# Redesigning a minibinder against Invasion protein B

At the heart of this site lies a tryptophan, broad, flat and greasy, on a strand of Invasion protein B from Thalassobacter. A second tryptophan and a phenylalanine extend the greasy surface, while acids and arginines crowd its edges. A binder here has to cover aromatic rings and answer charges of both signs.

The target sequence, which may be one domain of the protein: MTRKIICSVLCVAFAQIASAQDTWVLSDDRTLIVENVEASKGWLELTTSQNCEALELRLWTEFPHSSVQGVTSGDAMDLVFLLADKQIASEGRLLELFQSEAANSDLVYIRLGFWEWDVSDYLPRFTEKSEFSLHVSKNGAVTSSTWPVANLGDGIELLKRSCDALHEDTLL

The starting design, a 66-residue minibinder: MIRVGDEVFELLEAIQRDGYIIFRFRWRNELYYLKVQSKKPISERDLRLVLRFFLRRGPDYLFKER

Structure prediction before any mutation:
């Protein structure tokens, strides 16, 4: 009996349509966010500084717990940014570590911040390519994730206008 | 209330410890908690993002109270 085959195909199609919404959007006045379509890869944020002149990248991803034992908030984790044929090594800091206390869990969810970015230096790199990758490593473990650049230039411009609007009343 | 898609989490309390925070939730009439290592308070927005991640991975990542 082939009942539900149509449902399964349609469910797959709906999942693909829902995943087509993985574009950069404002989540608040100073933050762009995009969700990774792979369940384990999490979220990526671009957040302005308070003066709207710098960007911080914040990566939300899973990571092996054993590789971050003894790592505390503020500690360094290595980052490699891959765009086109270029690799940019950088250093991020652990912001938060979210842990299930279920016995024998090997995974934690981490948030990392990277302050290596100036909009004028990085915008052309994002607008010319369809995606970029982030590799995060600590104590021999590496995770990687791939992120879209489509509409990122327009998103950053919107983010700067949104951030500037927050300061309109305080300047005058 | 913290809304994540169709799900609702009721934040019952946030317990600050040395170097971490324990958040207690009610979800679908059961009690759960989440341990967070952080030097700073965790916003409701950030909790919502983490809860979305755990829902997509599966609720086994939340610690269920007995």
């Amino acid at each position: 009996m082939t009942r539900k085959i149509i449902c399964s195909v349609l469910c797959v199609a709906f999942a693909q349509i829902a995943s087509a919404q993985d574009t950069w959007v404002l989540s608040d006045d100073r933050t762009l966010i995009v969700e990774n379509v792979e369940a384990s890869k999490g979220w990526l944020e671009l957040t302005t500084s308070q003066n709207c002149e710098a960007l911080e990248l914040r990566l939300w991803t899973e990571f092996p717990h054993s590789s971050v034992q003894g790592v505390t908030s503020g500690d360094a984790m290595d980052l490699v940014f891959l765009l086109a044929d270029k690799q940019i090594a950088s250093e991020g800091r652990l912001l938060e570590l979210f842990q299930s206390e279920a016995a024998n869990s090997d995974l934690v969810y981490i948030r990392l911040g990277f302050w290596e970015w100036d909009v004028s230096d990085y915008l052309p790199r994002f607008t010319e390519k369809s995606e970029f990758s982030l590799h995060v490593s600590k104590n021999g473990a590496v995770t990687s994730s791939t992120w879209p650049v489509a509409n990122l230039g327009d998103g950053i411009e919107l983010l700067k206008r949104s951030c500037d609007a927050l300061h309109e009343d305080t300047l005058l | 209330m913290i809304r994540v898609g169709d799900e609702v989490f009721e934040l019952l309390e946030a317990i600050q410890r040395d170097g971490y925070i324990i958040f207690r939730f009610r979800w679908r009439n059961e009690l759960y908690y989440l341990k967070v290592q952080s030097k700073k308070p965790i916003s409701e927005r950030d909790l919502r993002l983490v809860l979305r991640f755990f829902l997509r991975r599966g609720p086994d990542y939340l610690f269920k109270e007995r």

The central tryptophan is the target's Trp60, and its greasy neighbors are Trp43 and Phe98. Around them lie Glu35, Glu45, Arg58 and Arg111. The binder met this surface with a strand (residues 33 to 37) and a helix that begins near residue 44. Structures and outcomes alike were computed, not measured in the lab. Each candidate was compared with the working design, which changed only when a candidate improved on it.

## Lys39Asn, Lys40Glu and Arg57Met

The first candidate carried three replacements in the starting design. Lys39, in the loop after the strand, rested on the target's Ser73 and hydrogen-bonded to its backbone. Lys40, beside it, had no lasting contact. Arg57, near the end of the helix, lay against the target's Ser40 and formed a salt bridge with Glu62.

Predicted affinity decreased, and the starting design stayed in place. The candidate's interface was not modelled reliably, so its new contacts are unknown and the loss cannot be assigned to any one replacement.

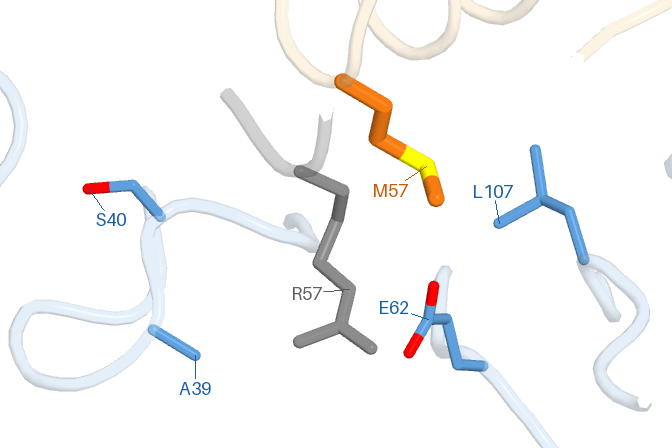
Close-up of Arg57Met, with the old side chain in gray, the new one in orange and the target's residues, including Ser40 and Glu62, in blue. Throughout, dashed lines are the polar contacts of just the one model drawn; some don't hold up in repeat predictions, and the text doesn't count them.

## Gln16Arg, Arg57Met and Tyr61Phe

The next candidate again removed Arg57, with its salt bridge to the target's Glu62. It also replaced Gln16, on a strand, and Tyr61, in the loop beyond the helix. Neither had a steady partner on the target in the starting design.

This set was disfavored by the calculation, and the starting design was kept. No dependable interface came out of the modelling. Loss of the Arg57 charge pair is one possible reason, but the three replacements were not separated.

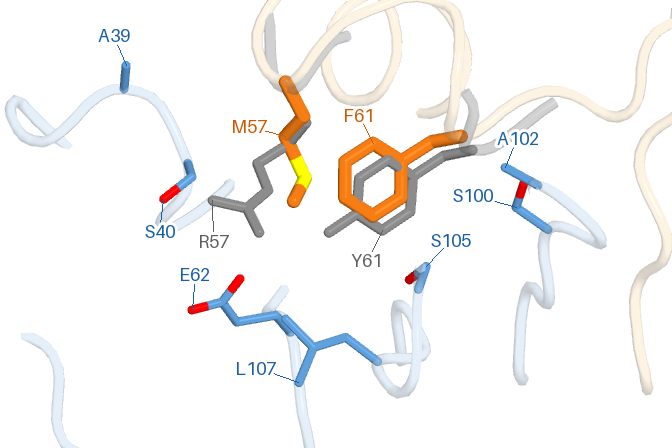
Close-up of Arg57Met and Tyr61Phe, with the target's Ser40, Glu62, Ser100 and Ala102 among the residues drawn.

## Ser38Tyr, Asp46Val and Arg56Tyr

Ser38, at the end of the binder's strand, only grazed the target's Ser73, Leu95 and Glu96. Asp46, on the helix, touched Trp60 and formed a salt bridge with Arg111, though it also sat near the like-charged Glu45. Arg56, further along the helix, paired with Glu35.

The candidate was predicted to bind more weakly, so the starting design remained the reference. Its contacts could not be modelled with confidence. A likely reason is that valine and tyrosine carry no charge, which would leave the target's Arg111 and Glu35 without their partners.

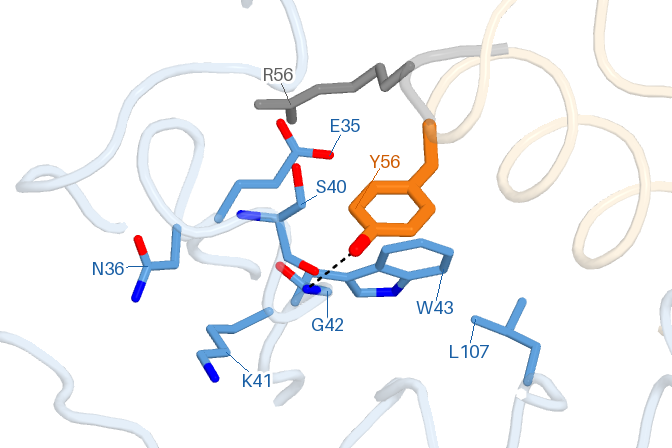
Close-up of Arg56Tyr, with the target's Glu35, Ser40 and Trp43 among the residues drawn.

## Lys35His, Lys39Asn and Arg57Met

Lys35, on the binder's strand, shared a backbone-to-backbone hydrogen bond with the target's Gln99. Lys39 held Ser73 as before, and Arg57 held Ser40 and Glu62. All three were replaced together in the starting design.

Predicted affinity increased, and this candidate became the working design. His35 kept the backbone bond and also rested on Gln99. Asn39 had no lasting contact, and Met57 touched Ser40 and Glu62 only lightly. Elsewhere, Val50 reached Leu107 and Phe54 reached Phe98, while Asp46 lost its salt bridge with Arg111. The added greasy contact may have helped, but the gain belongs to the set.

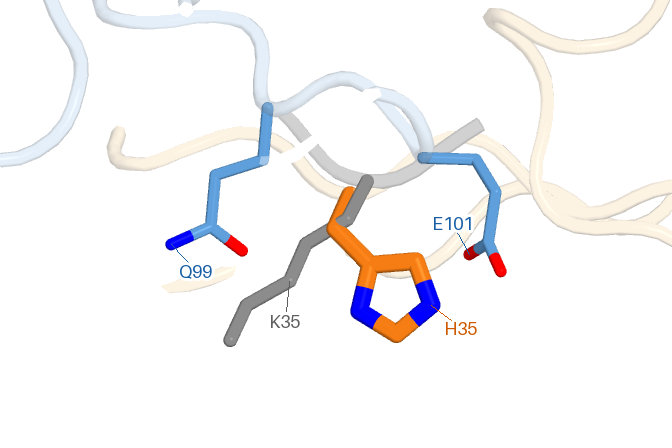
Close-up of Lys35His, with the target's Gln99 and Glu101.

## Asp46Tyr and Leu49Phe

Both replacements fell on the helix face above the target's tryptophans. In the working design, Asp46 lay against Trp60 and Leu49 against Trp43.

The pair was predicted to bind much more weakly, and the working design did not change. No trustworthy pose was available for the new side chains. The loss of Asp46's negative charge near the target's arginines may have contributed, as it may have with valine at the same position. How much Leu49Phe added is unknown.

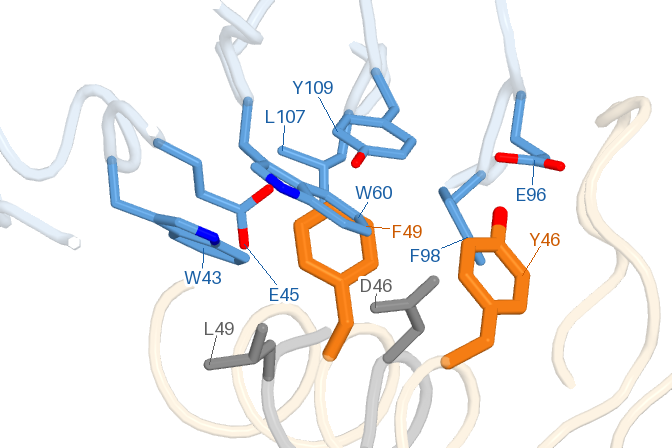
Close-up of Leu49Phe and Asp46Tyr laid onto the earlier design's pose, with the target's Trp43, Trp60 and Phe98 among the residues drawn.

## Leu34Tyr and Arg52Met

Leu34, on the binder's strand, covered part of the target's Phe98. Arg52, in the middle of the helix, formed a salt bridge with Glu35. This candidate replaced both.

It was strongly disfavored by the calculation, and the working design was retained. The modelled interface was too uncertain to read. The plainest inference is that methionine, having no charge, could not pair with Glu35. Leu34Tyr was never tried alone, so its share remains open.

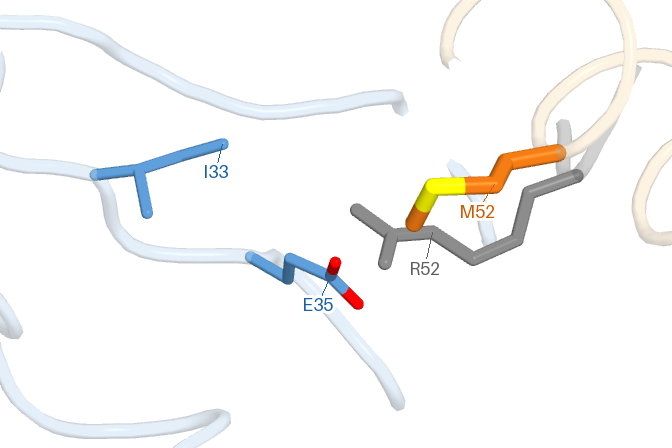
Close-up of Arg52Met laid onto the earlier design's pose, with the target's Ile33 and Glu35.

## Tyr20Lys, Ile42Tyr and Leu49Met

Tyr20, on a strand, made only slight contact with the target's Gln99. Ile42, in the loop before the helix, lay on Glu96 and Phe98. Leu49 again covered Trp43.

Predicted affinity decreased sharply, leaving the working design as it was. With no reliable contacts and three simultaneous replacements, the cause cannot be isolated. Leu49 had now been replaced in two losing sets, which hints that leucine suits the spot without proving it.

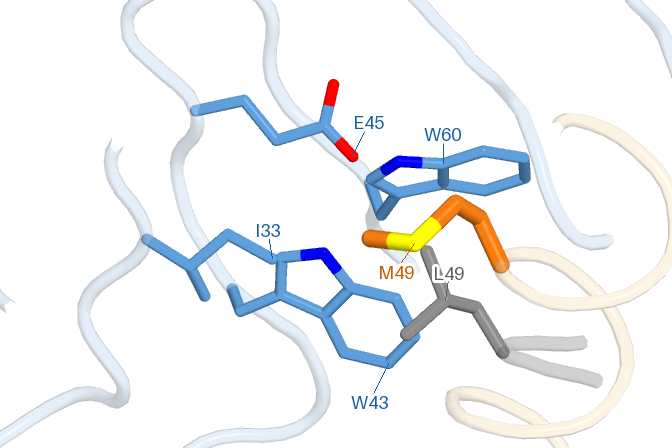
Close-up of Leu49Met, with the target's Ile33, Trp43, Glu45 and Trp60.

## Val50Ile

This single replacement was made on the helix, where Val50 touched the target's Trp60, Phe98 and Leu107.

The calculation favored it, and isoleucine entered the working design. Ile50 stayed on Trp60 and Phe98 but gave up Leu107 as the whole pose shifted. Gln37 now hydrogen-bonded to the backbone of Val71, and Asn39 bonded with Ser73. His35 lost its bond with Gln99, and Arg45 lost its salt bridge with Glu45. The likely reason is size: isoleucine offers the two aromatic residues slightly more greasy surface than valine.

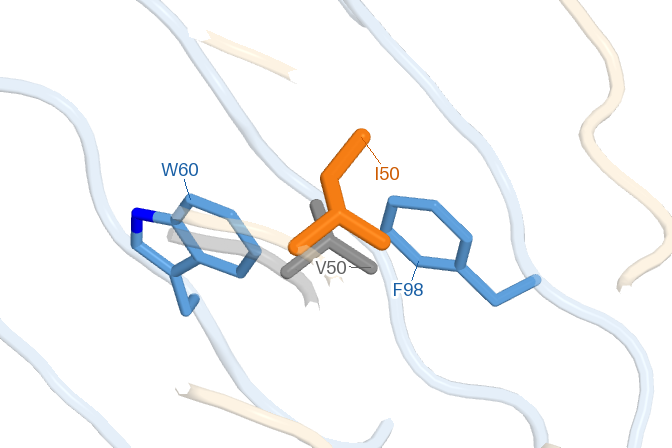
Close-up of Val50Ile, with the old binder laid onto the new pose and the target's Trp60 and Phe98 drawn.

## Tyr61Phe

In the shifted pose, Tyr61 lay against the target's Phe98, Gln99, Ser100 and Tyr109. Phenylalanine removed only its hydroxyl group.

Predicted affinity stayed about the same, so the working design kept tyrosine. Phe61 held all four neighbors and also touched Val108. The hydroxyl probably contributed little here, while the aromatic ring supplied the contact.

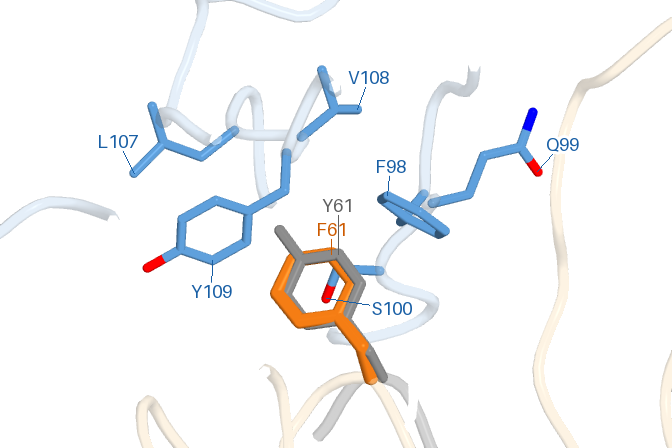
Close-up of Tyr61Phe, with the target's Phe98, Gln99, Ser100 and Tyr109 among the residues drawn.

## His35Lys, Tyr61Phe and Phe63Val

His35 now only brushed the target's Leu97, Phe98 and Gln99. Tyr61 was placed as before, and Phe63, close to the binder's end, lay on Gln99, Ser100 and Glu101.

The calculation found no real difference, and the working design was not updated. Lys35 made similarly light contact and Phe61 kept its four neighbors, but Val63 retained only Glu101. The smaller side chain explains that lost contact, which carried no visible cost in this set.

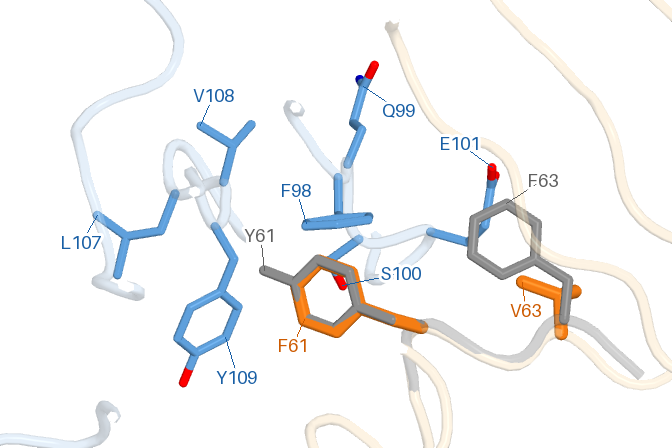
Close-up of Tyr61Phe and Phe63Val, with the target's Phe98, Gln99, Ser100 and Glu101 among the residues drawn.

## Val36Ile, Phe53Leu and Tyr61Glu

Val36, on the binder's strand, covered the target's Glu96 and Phe98. Phe53, on the helix, touched Gly42, Trp43, Trp60 and Tyr109. Tyr61 still lay along Phe98 and its neighbors.

The set was predicted to diminish binding greatly, and the working design held. No clear pose emerged. One likely reason is that glutamate put a charge where a greasy ring had been, at a position where phenylalanine had cost nothing. The other two replacements may also have hurt.

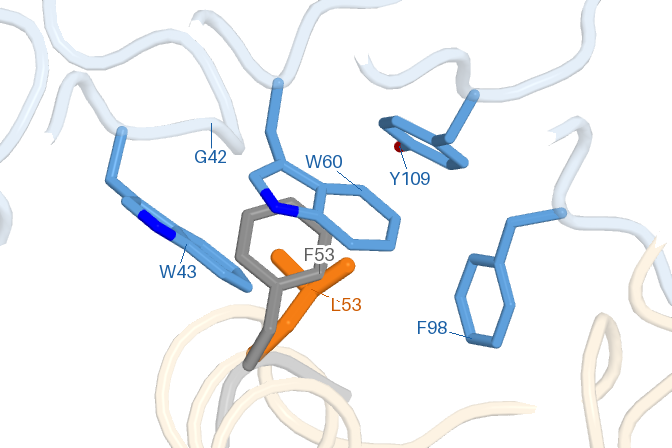
Close-up of Phe53Leu, with the target's Gly42, Trp43, Trp60, Phe98 and Tyr109.

## His35Lys

Here the strand replacement was tested alone. His35 made only light contact with the target's Leu97, Phe98 and Gln99.

Predicted affinity was essentially unchanged, and histidine stayed in the working design. Lys35 brushed the same three residues. With so little contact from either side chain, the choice between them probably mattered little.

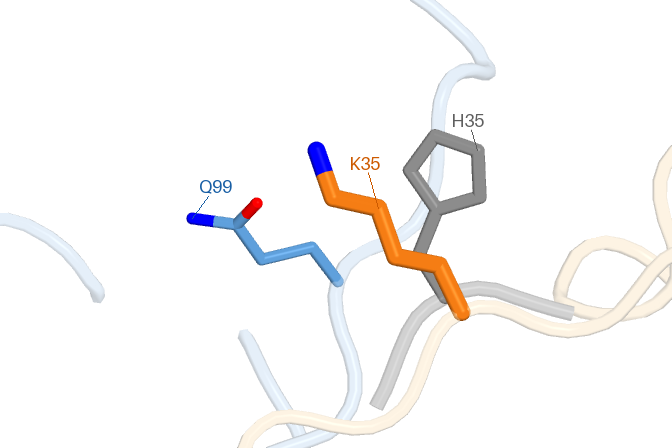
Close-up of His35Lys, with the target's Gln99.

## Arg45Ile and Tyr61Trp

Arg45, near the start of the helix, formed a salt bridge with the target's Asp28 and hydrogen bonds with Thr31 and Thr47, despite the nearby positive charges of Arg30 and Arg58. Tyr61 kept its aromatic contacts.

This candidate was predicted to bind more weakly, and the working design was unchanged. Ile45 only skimmed Asp29. Trp61 reached Val108 but lost Phe98. Arg48 gained a salt bridge with Asp29, while Arg52 lost its hydrogen bond to Ser27. The likeliest reason is that isoleucine can neither pair charges nor form side-chain hydrogen bonds.

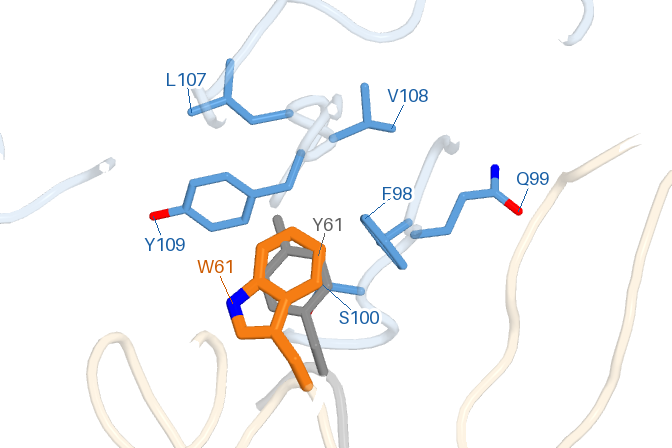
Close-up of Tyr61Trp, with the target's Phe98, Gln99, Ser100 and Tyr109 among the residues drawn.

## Ile42Asn, Arg45Lys and Phe54Tyr

Ile42 now made only slight contact with the target's Glu96. Arg45 held Asp28, Thr31 and Thr47, and Phe54, on the helix, covered Phe98 and Tyr109.

Binding was predicted to be far weaker, so the working design stood. The new contacts could not be placed reliably. Lysine keeps the positive charge of arginine but has fewer groups for hydrogen bonding, which may explain part of the loss. The other two replacements remain possible causes.

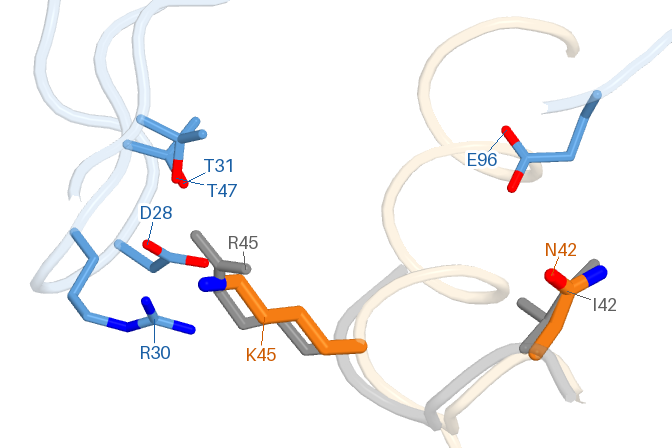
Close-up of Arg45Lys and Ile42Asn laid onto the earlier design's pose, with the target's Asp28, Thr31, Thr47 and Glu96 among the residues drawn.

## Lys40Glu and Phe63Val

Lys40, in the loop before the helix, had no steady contact. Phe63 lay on the target's Gln99, Ser100 and Glu101.

Together the replacements were predicted to boost binding, and both joined the working design. Glu40 came lightly near Ser73, and Val63 only grazed Ser100 and Glu101. The backbone of Asp60 gained a hydrogen bond to Ser100. These modest changes do not fully explain the gain, and neither replacement can claim it alone.

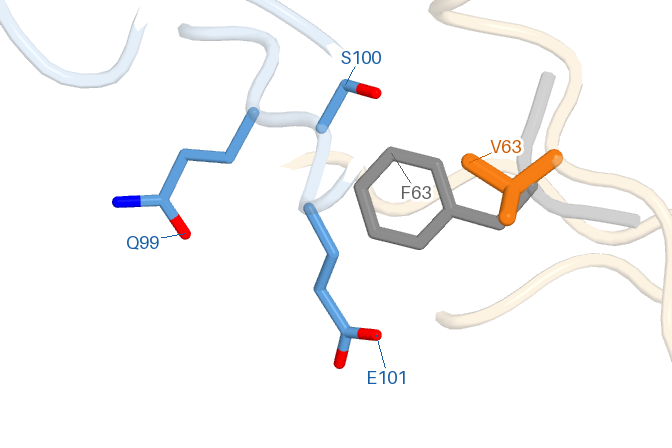
Close-up of Phe63Val, with the target's Gln99, Ser100 and Glu101.

## Gln16Arg, His35Lys and Pro59Gly

Gln16 and Pro59, the latter in the loop after the helix, had no lasting contact. His35 shared a backbone-to-backbone hydrogen bond with the target's Gln99.

The calculation favored the set, which became the working design. Arg16 and Gly59 still had no steady partner, and Lys35 touched Leu97 and Phe98 lightly. Elsewhere, Ser38 bonded to the backbone of Leu95 and Arg45 to the backbones of Asp29 and Arg30, while Asn39 lost its side-chain contacts with Ser73. The contacts do not show which replacement mattered.

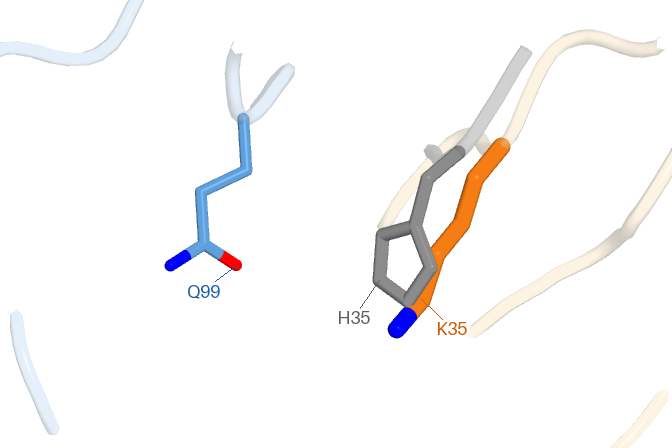
Close-up of His35Lys, with the target's Gln99.

## The final design

The last working design was also the best overall, with a predicted affinity far above that of the starting design. Position 35 had returned to its original lysine.

The final sequence: MIRVGDEVFELLEAIRRDGYIIFRFRWRNELYYLKVQSNEPISERDLRLILRFFLRMGGDYLVKER

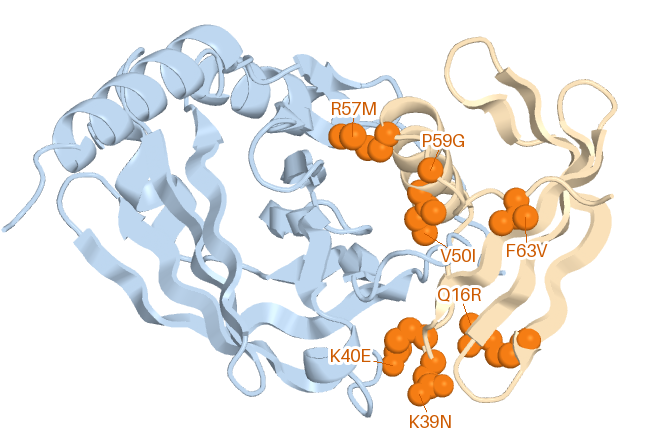
The whole final complex, with the target in pale blue, the binder in pale orange and the side chains that differ from the start as orange spheres.

## What this target wants from a binder

The predictions favor a greasy helix face over the target's Trp43, Trp60 and Phe98. Position 50 gives the clearest lesson, since isoleucine improved on valine by itself. Leu49, Phe53 and Phe54 belong to the same face. Every set that replaced one of them lost, though never in a test of that residue alone.

Around this core, charges should match. Arginine suits positions 45, 52 and 56, near the target's Asp28, Asp29 and Glu35, and an acid suits position 46, near Arg58 and Arg111. Uncharged replacements at these sites appeared only in losing sets, as did lysine at 45. That evidence is consistent but shared with other replacements.

Position 61 wants an aromatic ring. Phenylalanine matched tyrosine when tested alone, whereas glutamate and tryptophan appeared in losing sets. Ile42 is best left greasy and moderate in size, because both tyrosine and asparagine there came with losses.

The rim is more forgiving. Histidine and lysine were interchangeable at position 35, and valine was acceptable at 63. Asn39, Glu40 and Met57 are all in the final design, yet each also appeared in a losing set, so their value seems to depend on the surrounding sequence. The main things to avoid are stripping charge from the helix's salt bridges and disturbing the greasy face over the tryptophans.